# A nanobody on an Eikenella surface-adhesin protein E-like domain

Let's begin with the surface the binder covered. The target was a surface-adhesin protein E-like domain-containing protein from Eikenella, and the patch spanned several β-strands and the loops beside them. The binder, a nanobody, laid CDR2 along the strands, while CDR1 and CDR3 met an arginine in a loop.

The target sequence: MKKVLLGVLLVLAGMTANAERMDDRWVLIGNTTEGGGVIYYDSQTITNNTVWFKIRYTSRNLPHIRTGQKFNESIAQFAISCPTRQMAEVSRVFYLRGRTIASGSSQYLKYDPITPDTIGEIAYRVVCQETERQYF

The starting nanobody: EVQLVESGGGLVQAGGSLRLFCAASGFTVGDYYMAWLRQAPGKRREWVALIEDNGWRVYADSVKDRFTISRDNAKNTVSLQMNSLKPEDTAIYFCARVVGYRYTLWGQGTQVTVSS

Numbering runs sequentially along each chain, with no antibody scheme. Every structure and every change in binding I describe was computed, and none was measured. Mutations were always in the binder, and each mutant was built from, and compared with, the best design up to then, which I'll call the reference.

## Around the target's Arg66 and the neighbouring strands

The first mutant combined p.Tyr33Arg, p.Tyr59Ser and p.Tyr101Arg, and was predicted to be a looser binder. The binder's Tyr33 and Tyr101 had rested against the target's Arg66, and Tyr59 had shared a backbone hydrogen bond with the target's Ser103. The mutant could not be placed reliably. Arginines beside Arg66 would plausibly repel it, but no single mutation can take the blame.

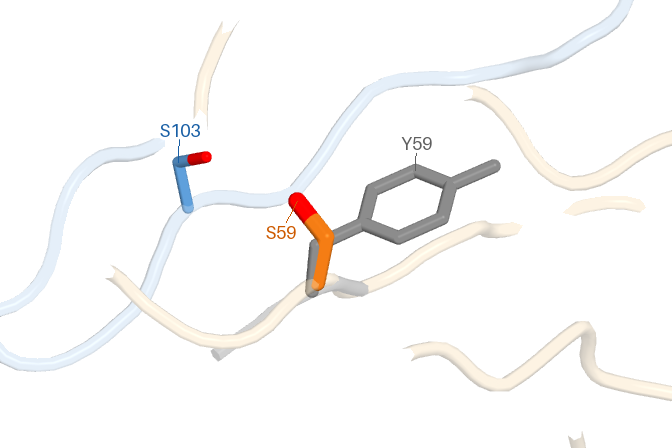
The binder's p.Tyr59Ser beside the target's Ser103, with the old side chain gray, the new one orange and target residues blue. The close-ups each come from a single predicted structure, whose polar contacts are dashed; a bond that most other predictions lack is treated as absent in the text.

When the binder was edited by p.Leu50Gln, it was expected to bind about as strongly. Leucine had leaned on the target's Arg66 and Thr67; the more polar glutamine only grazed them, and the binder's Trp47 lost touch with the target's Ile65. Those contacts apparently mattered little, and leucine stayed.

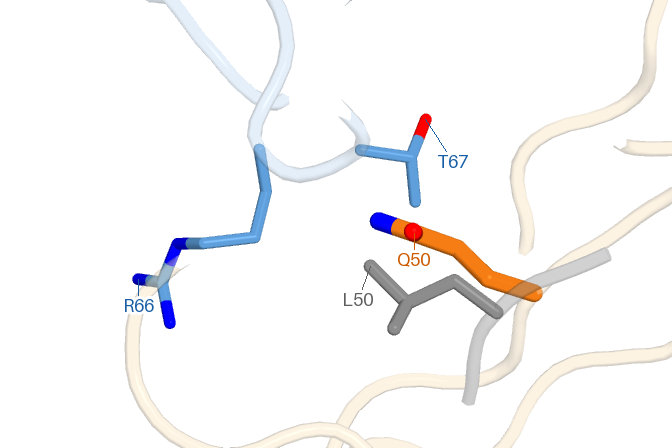
The p.Leu50Gln mutation with the target's Arg66 and Thr67.

Here's the deal with p.Trp56His: predicted binding was far worse. The tryptophan had stretched across the target from Glu89 through Arg92 to Gly104 through Ser106. With histidine there was no dependable model of the complex, and I would infer that the smaller, more polar ring could not cover that surface.

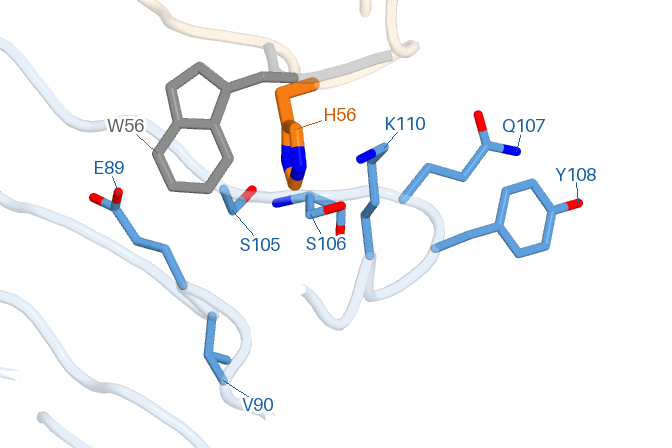
The p.Trp56His mutant superposed on the reference pose, with target residues including Glu89, Val90, Ser105 and Ser106.

Applied to the reference, p.Val98Arg yielded a much looser binder in the predictions. Valine had only brushed the target's Arg66, and the mutant's position was uncertain. A long, positive side chain probably fitted badly so near another arginine.

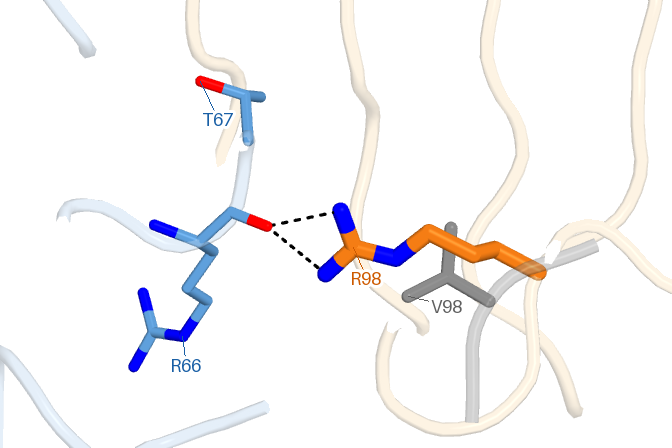
The p.Val98Arg mutation with the target's Arg66 and Thr67.

With p.Tyr103Ala, the nanobody was expected to bind less strongly. The tyrosine had made only glancing contact with the target's Thr67, and the mutant had no trustworthy placement. So little contact doesn't explain the loss; perhaps the ring helped support CDR3.

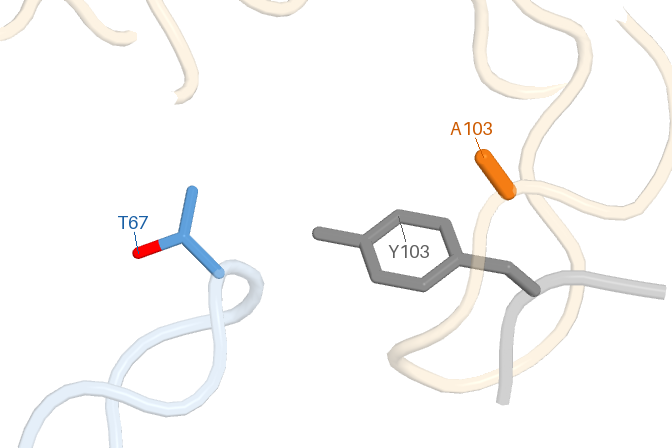
The p.Tyr103Ala mutation with the target's Thr67.

As for p.Gly55Trp, p.Gly100His and p.Tyr103Phe together, predicted binding was far worse. The binder's Gly55 had skimmed the target's Ser105 and Gln107, Gly100 had hydrogen-bonded through its backbone to Arg66, and Tyr103 had grazed Thr67. No reliable arrangement emerged. Rings in place of glycines could have crowded the interface or strained the loops, though the effects can't be separated.

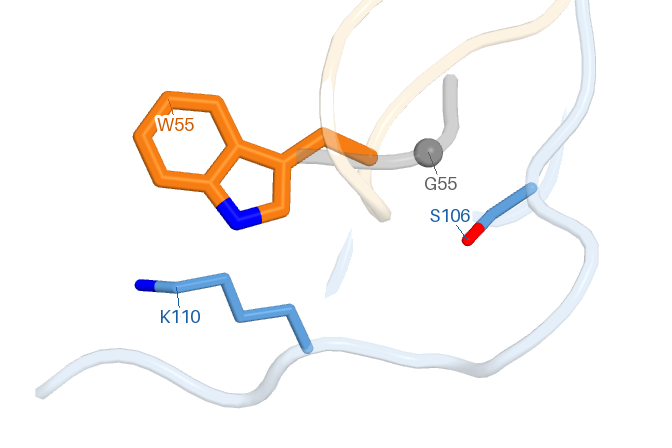
The p.Gly55Trp mutation, with the mutant superposed on the reference pose, near the target's Ser106 and Lys110.

On its own, p.Gly100Asp yielded a binder predicted to match the reference. The backbone bond to the target's Arg66 disappeared and the aspartate found no lasting partner, while the binder's Tyr101 gained contact with the target's Ile65. An acid near an arginine did not guarantee a salt bridge. Glycine was kept.

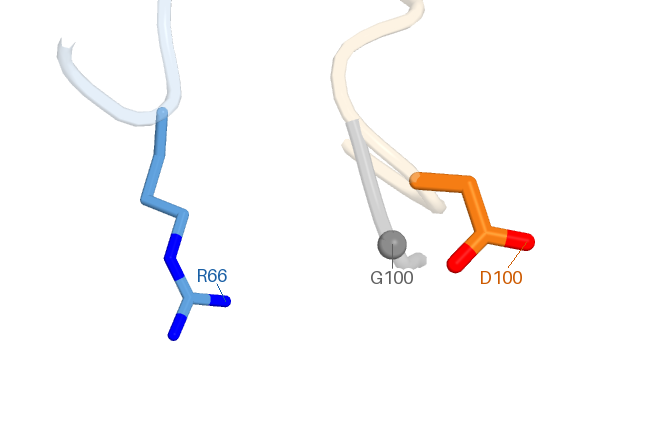
The p.Gly100Asp mutation with the target's Arg66.

Given p.Tyr33Trp, the nanobody was expected to bind far less strongly. Tyrosine had lain against the target's Arg66, whereas the tryptophan mutant could not be positioned with confidence. Aromatic rings often pair well with arginine, but this larger one may have lacked room.

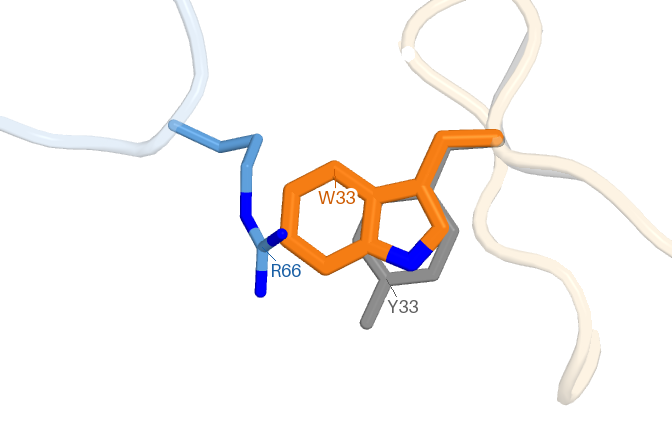
The p.Tyr33Trp mutant superposed on the reference pose, with the target's Arg66.

And p.Tyr101Trp? Predicted binding was worse. This tyrosine had also flanked the target's Arg66, and enlarging it again left the complex uncertain, so extra bulk seemed unwelcome here too. The starting nanobody remained the reference.

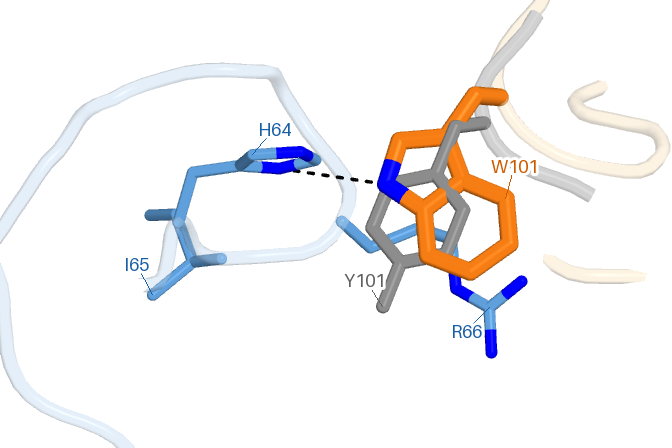
The p.Tyr101Trp mutation with the target's His64, Ile65 and Arg66.

## The strand edge and the Arg66 loop

In CDR2, p.Arg57Ile yielded a far tighter predicted binder and became the reference. Isoleucine kept the backbone hydrogen bond to the target's Ser105 and the contact with Gln107, though it gave up arginine's hydrogen bond to Gln107. The binder's Val98 also settled against the target's Arg66. The contacts hardly explain so large a gain. Isoleucine favors strand conformations, so it may have steadied the backbone pairing, and shedding a positive charge may have helped.

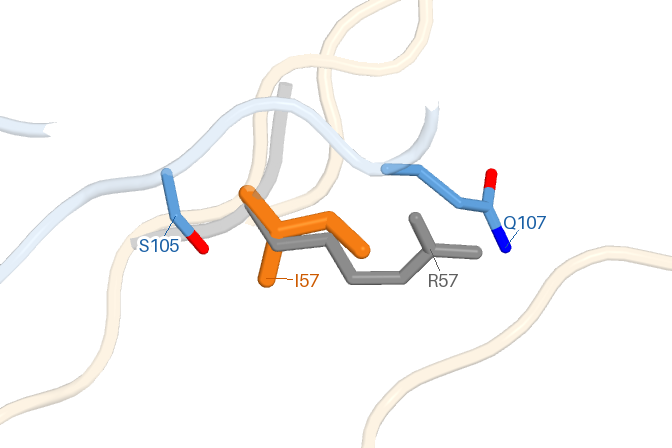
The p.Arg57Ile mutation with the target's Ser105 and Gln107.

Once p.Tyr33Asp was added, the nanobody was expected to bind more strongly, and this mutant became the reference. Where tyrosine had simply touched the target's Arg66, aspartate formed a salt bridge, and the binder's Glu52 formed one too. Its Leu50 and Val98 lost contact with that arginine. A small acid apparently suited this position better than a ring did.

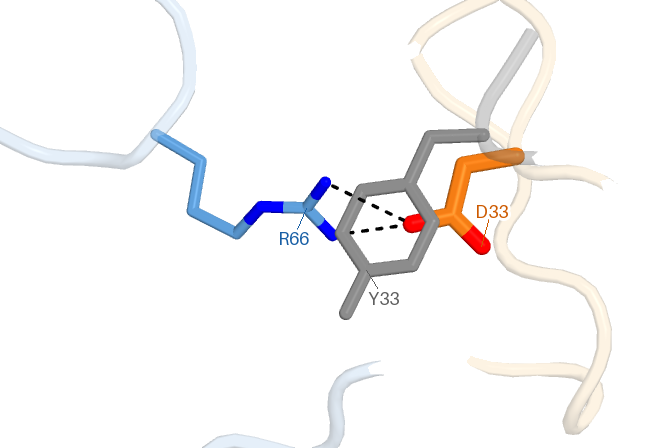
The p.Tyr33Asp mutation with the target's Arg66.

The story with p.Ile57Val, p.Val58Thr and p.Tyr59Gly together was worse predicted binding. Each new residue kept its predecessor's target contacts: position 57 with Ser105 and Gln107, 58 with Gly104, and 59 with Ser103. Only the binder's Lys64 lost its contact with Ser103. That explains little, although a flexible glycine might have loosened the strand.

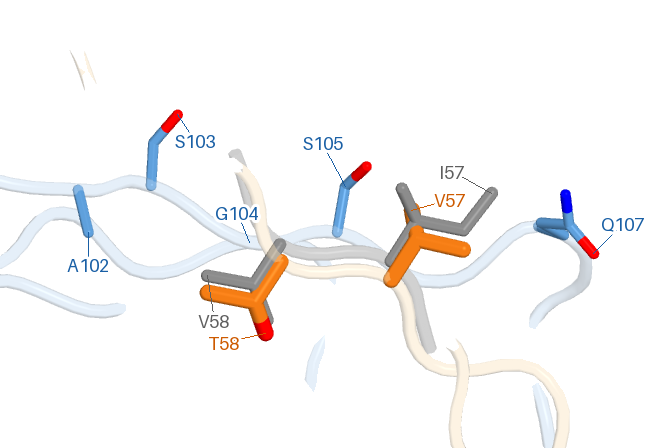
The p.Ile57Val and p.Val58Thr mutations along the target's Ala102 to Ser105 and Gln107.

Applied next, p.Tyr101Asn yielded a binder computed to be roughly equivalent, and it was not retained. Asparagine scarcely reached the target's Arg66, where tyrosine had rested, and the binder's Leu50 lost contact with the target's Thr67. In this reference, the ring seemed dispensable.

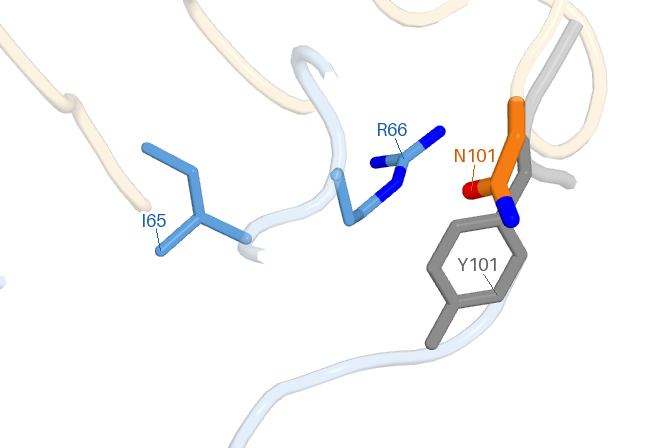
The p.Tyr101Asn mutation with the target's Ile65 and Arg66.

## CDR2 across the strands, and the loop alongside

Edited by p.Asn54Asp, p.Val58Tyr and p.Tyr101Asp, the nanobody was expected to bind more strongly, and all three entered the reference. Valine had reached only the target's Gly104; tyrosine also lay against Arg92, Phe94 and Ser103, and hydrogen-bonded to Arg92.

The other changes shed contacts. The binder's Asn54 had touched the target's Lys3 and made a backbone-mediated hydrogen bond with Tyr108, whereas Asp54 only grazed Tyr108. Its Asp101 merely brushed Arg66, and Trp47 left the target's Ile65. The new tyrosine is a tempting explanation, but it was never tested alone, and the added negative charge could also have contributed.

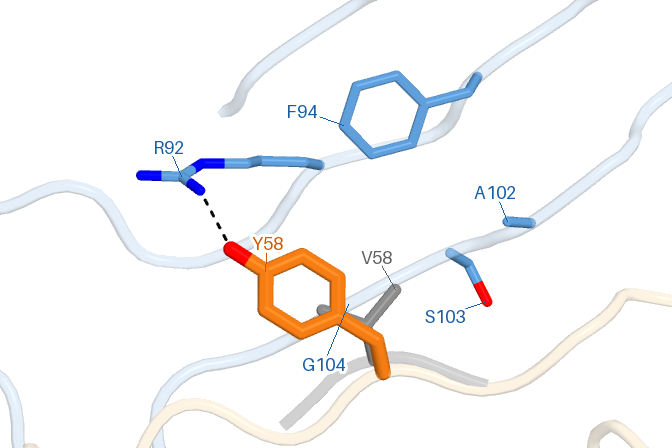
The p.Val58Tyr mutation with the target's Arg92, Phe94 and Ala102 to Gly104.

Here's how p.Gly55Ser, p.Ile57Arg and p.Tyr58Val fared together: predicted binding was worse. Serine kept glycine's backbone bond to the target's Gln107, added hydrogen bonds to the backbone of Gln107 and Tyr108, and touched Tyr108. Arginine preserved isoleucine's contacts, but valine retreated to the target's Gly104 alone, and the binder's Trp56 lost the target's Val90. Undoing two earlier mutations probably outweighed anything serine offered.

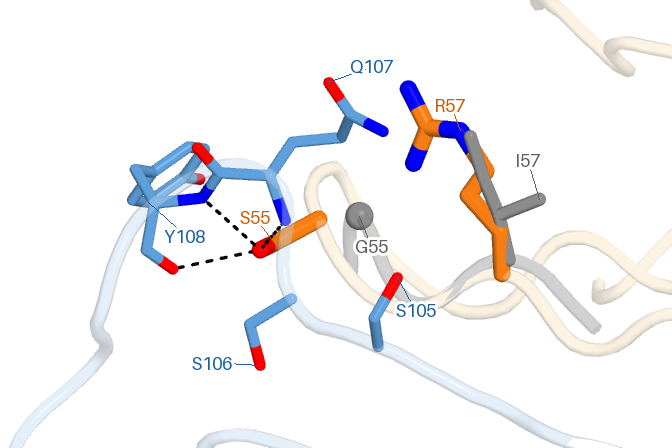
The p.Gly55Ser and p.Ile57Arg mutations beside the target's Ser105 through Tyr108.

Alone, p.Trp56Val yielded a far looser binder by prediction. Of the broad target surface under the tryptophan, valine reached only Ser106, and the binder's Tyr58 lost its hydrogen bond to the target's Arg92. Taken with histidine, this suggested that the position needed the large indole ring, perhaps partly to support neighbouring contacts.

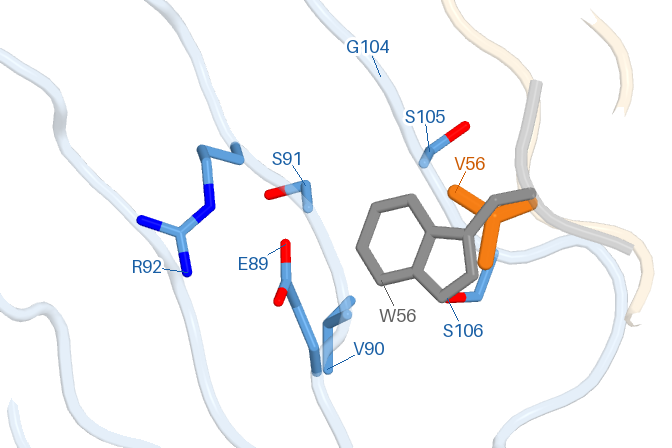
The p.Trp56Val mutation with the target's Glu89 through Arg92 and Gly104 through Ser106.

With p.Glu52Asp, the nanobody was expected to bind less strongly. The charge was unchanged, but the shorter side chain only grazed the target's Arg66, and the salt bridge was gone. The binder's Asp54 gained a salt bridge to the target's Lys110, while Trp56 lost its contact, and Tyr58 its hydrogen bond, with the target's Arg92. Reach apparently mattered along with charge.

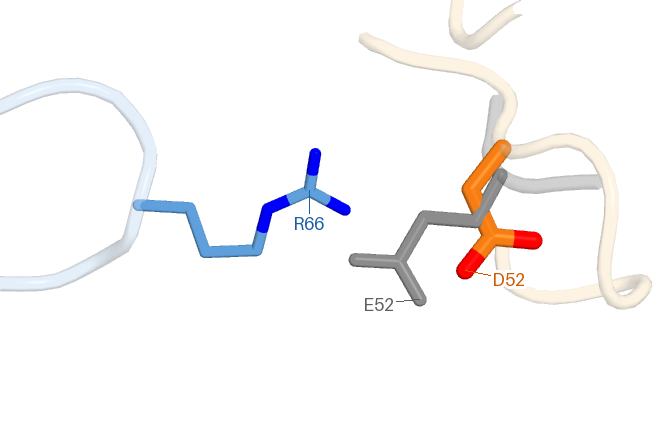
The p.Glu52Asp mutation with the target's Arg66.

As for p.Gly100Pro, p.Asp101Gln and p.Tyr103Phe together, predicted binding was far worse. Proline only skimmed the target's Arg66, losing glycine's backbone bond. Yet glutamine, where aspartate had hardly touched, formed a backbone bond with Arg66 and met the target's His64 and Gly68. Phenylalanine sat closer against the target's Thr67, and the binder's Leu50 regained Arg66. These added contacts don't explain the decline; a constrained loop or the lost negative charge might.

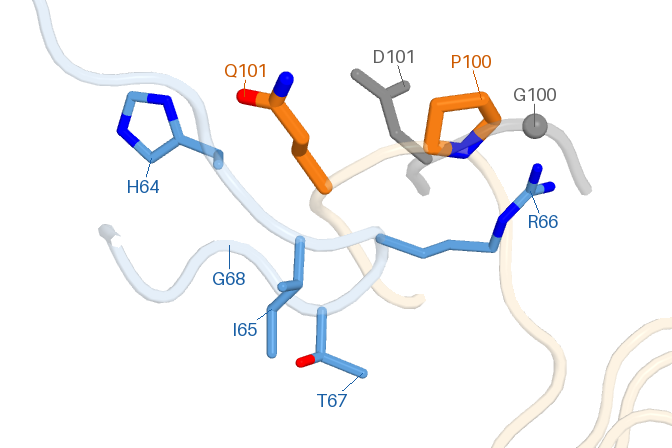
The p.Asp101Gln and p.Gly100Pro mutations beside the target's His64 through Gly68.

## The whole interface

The best design overall carried p.Tyr33Asp, p.Asn54Asp, p.Arg57Ile, p.Val58Tyr and p.Tyr101Asp. It was predicted to bind far better than the starting nanobody, with a confidently modelled interface.

Its sequence: EVQLVESGGGLVQAGGSLRLFCAASGFTVGDYDMAWLRQAPGKRREWVALIEDDGWIYYADSVKDRFTISRDNAKNTVSLQMNSLKPEDTAIYFCARVVGDRYTLWGQGTQVTVSS

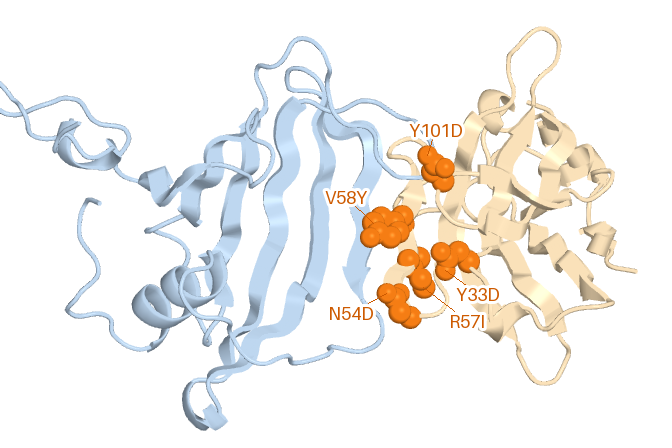
The whole final complex, with the target pale blue, the binder pale orange and side chains that differ from the start as orange spheres.

So what did this target want? Along its strands, the predictions favored a paired CDR2 backbone, with the binder's Gly55, Ile57 and Tyr59 bonded to the target's Gln107, Ser105 and Ser103. They favored a large tryptophan at binder position 56 and isoleucine over arginine at 57. Tyrosine at 58, reaching the target's Arg92 and Phe94, was favored too, though only in combination. The framework's Trp47, Asp61 and Lys64 completed the contact surface.

At the target's Arg66, the predictions favored acids of the right length: aspartate at binder position 33 and glutamate at 52. Position 101 tolerated a small polar residue. They argued against placing arginine or tryptophan near Arg66, shrinking the binder's Trp56, shortening Glu52, or trimming Tyr103 to alanine.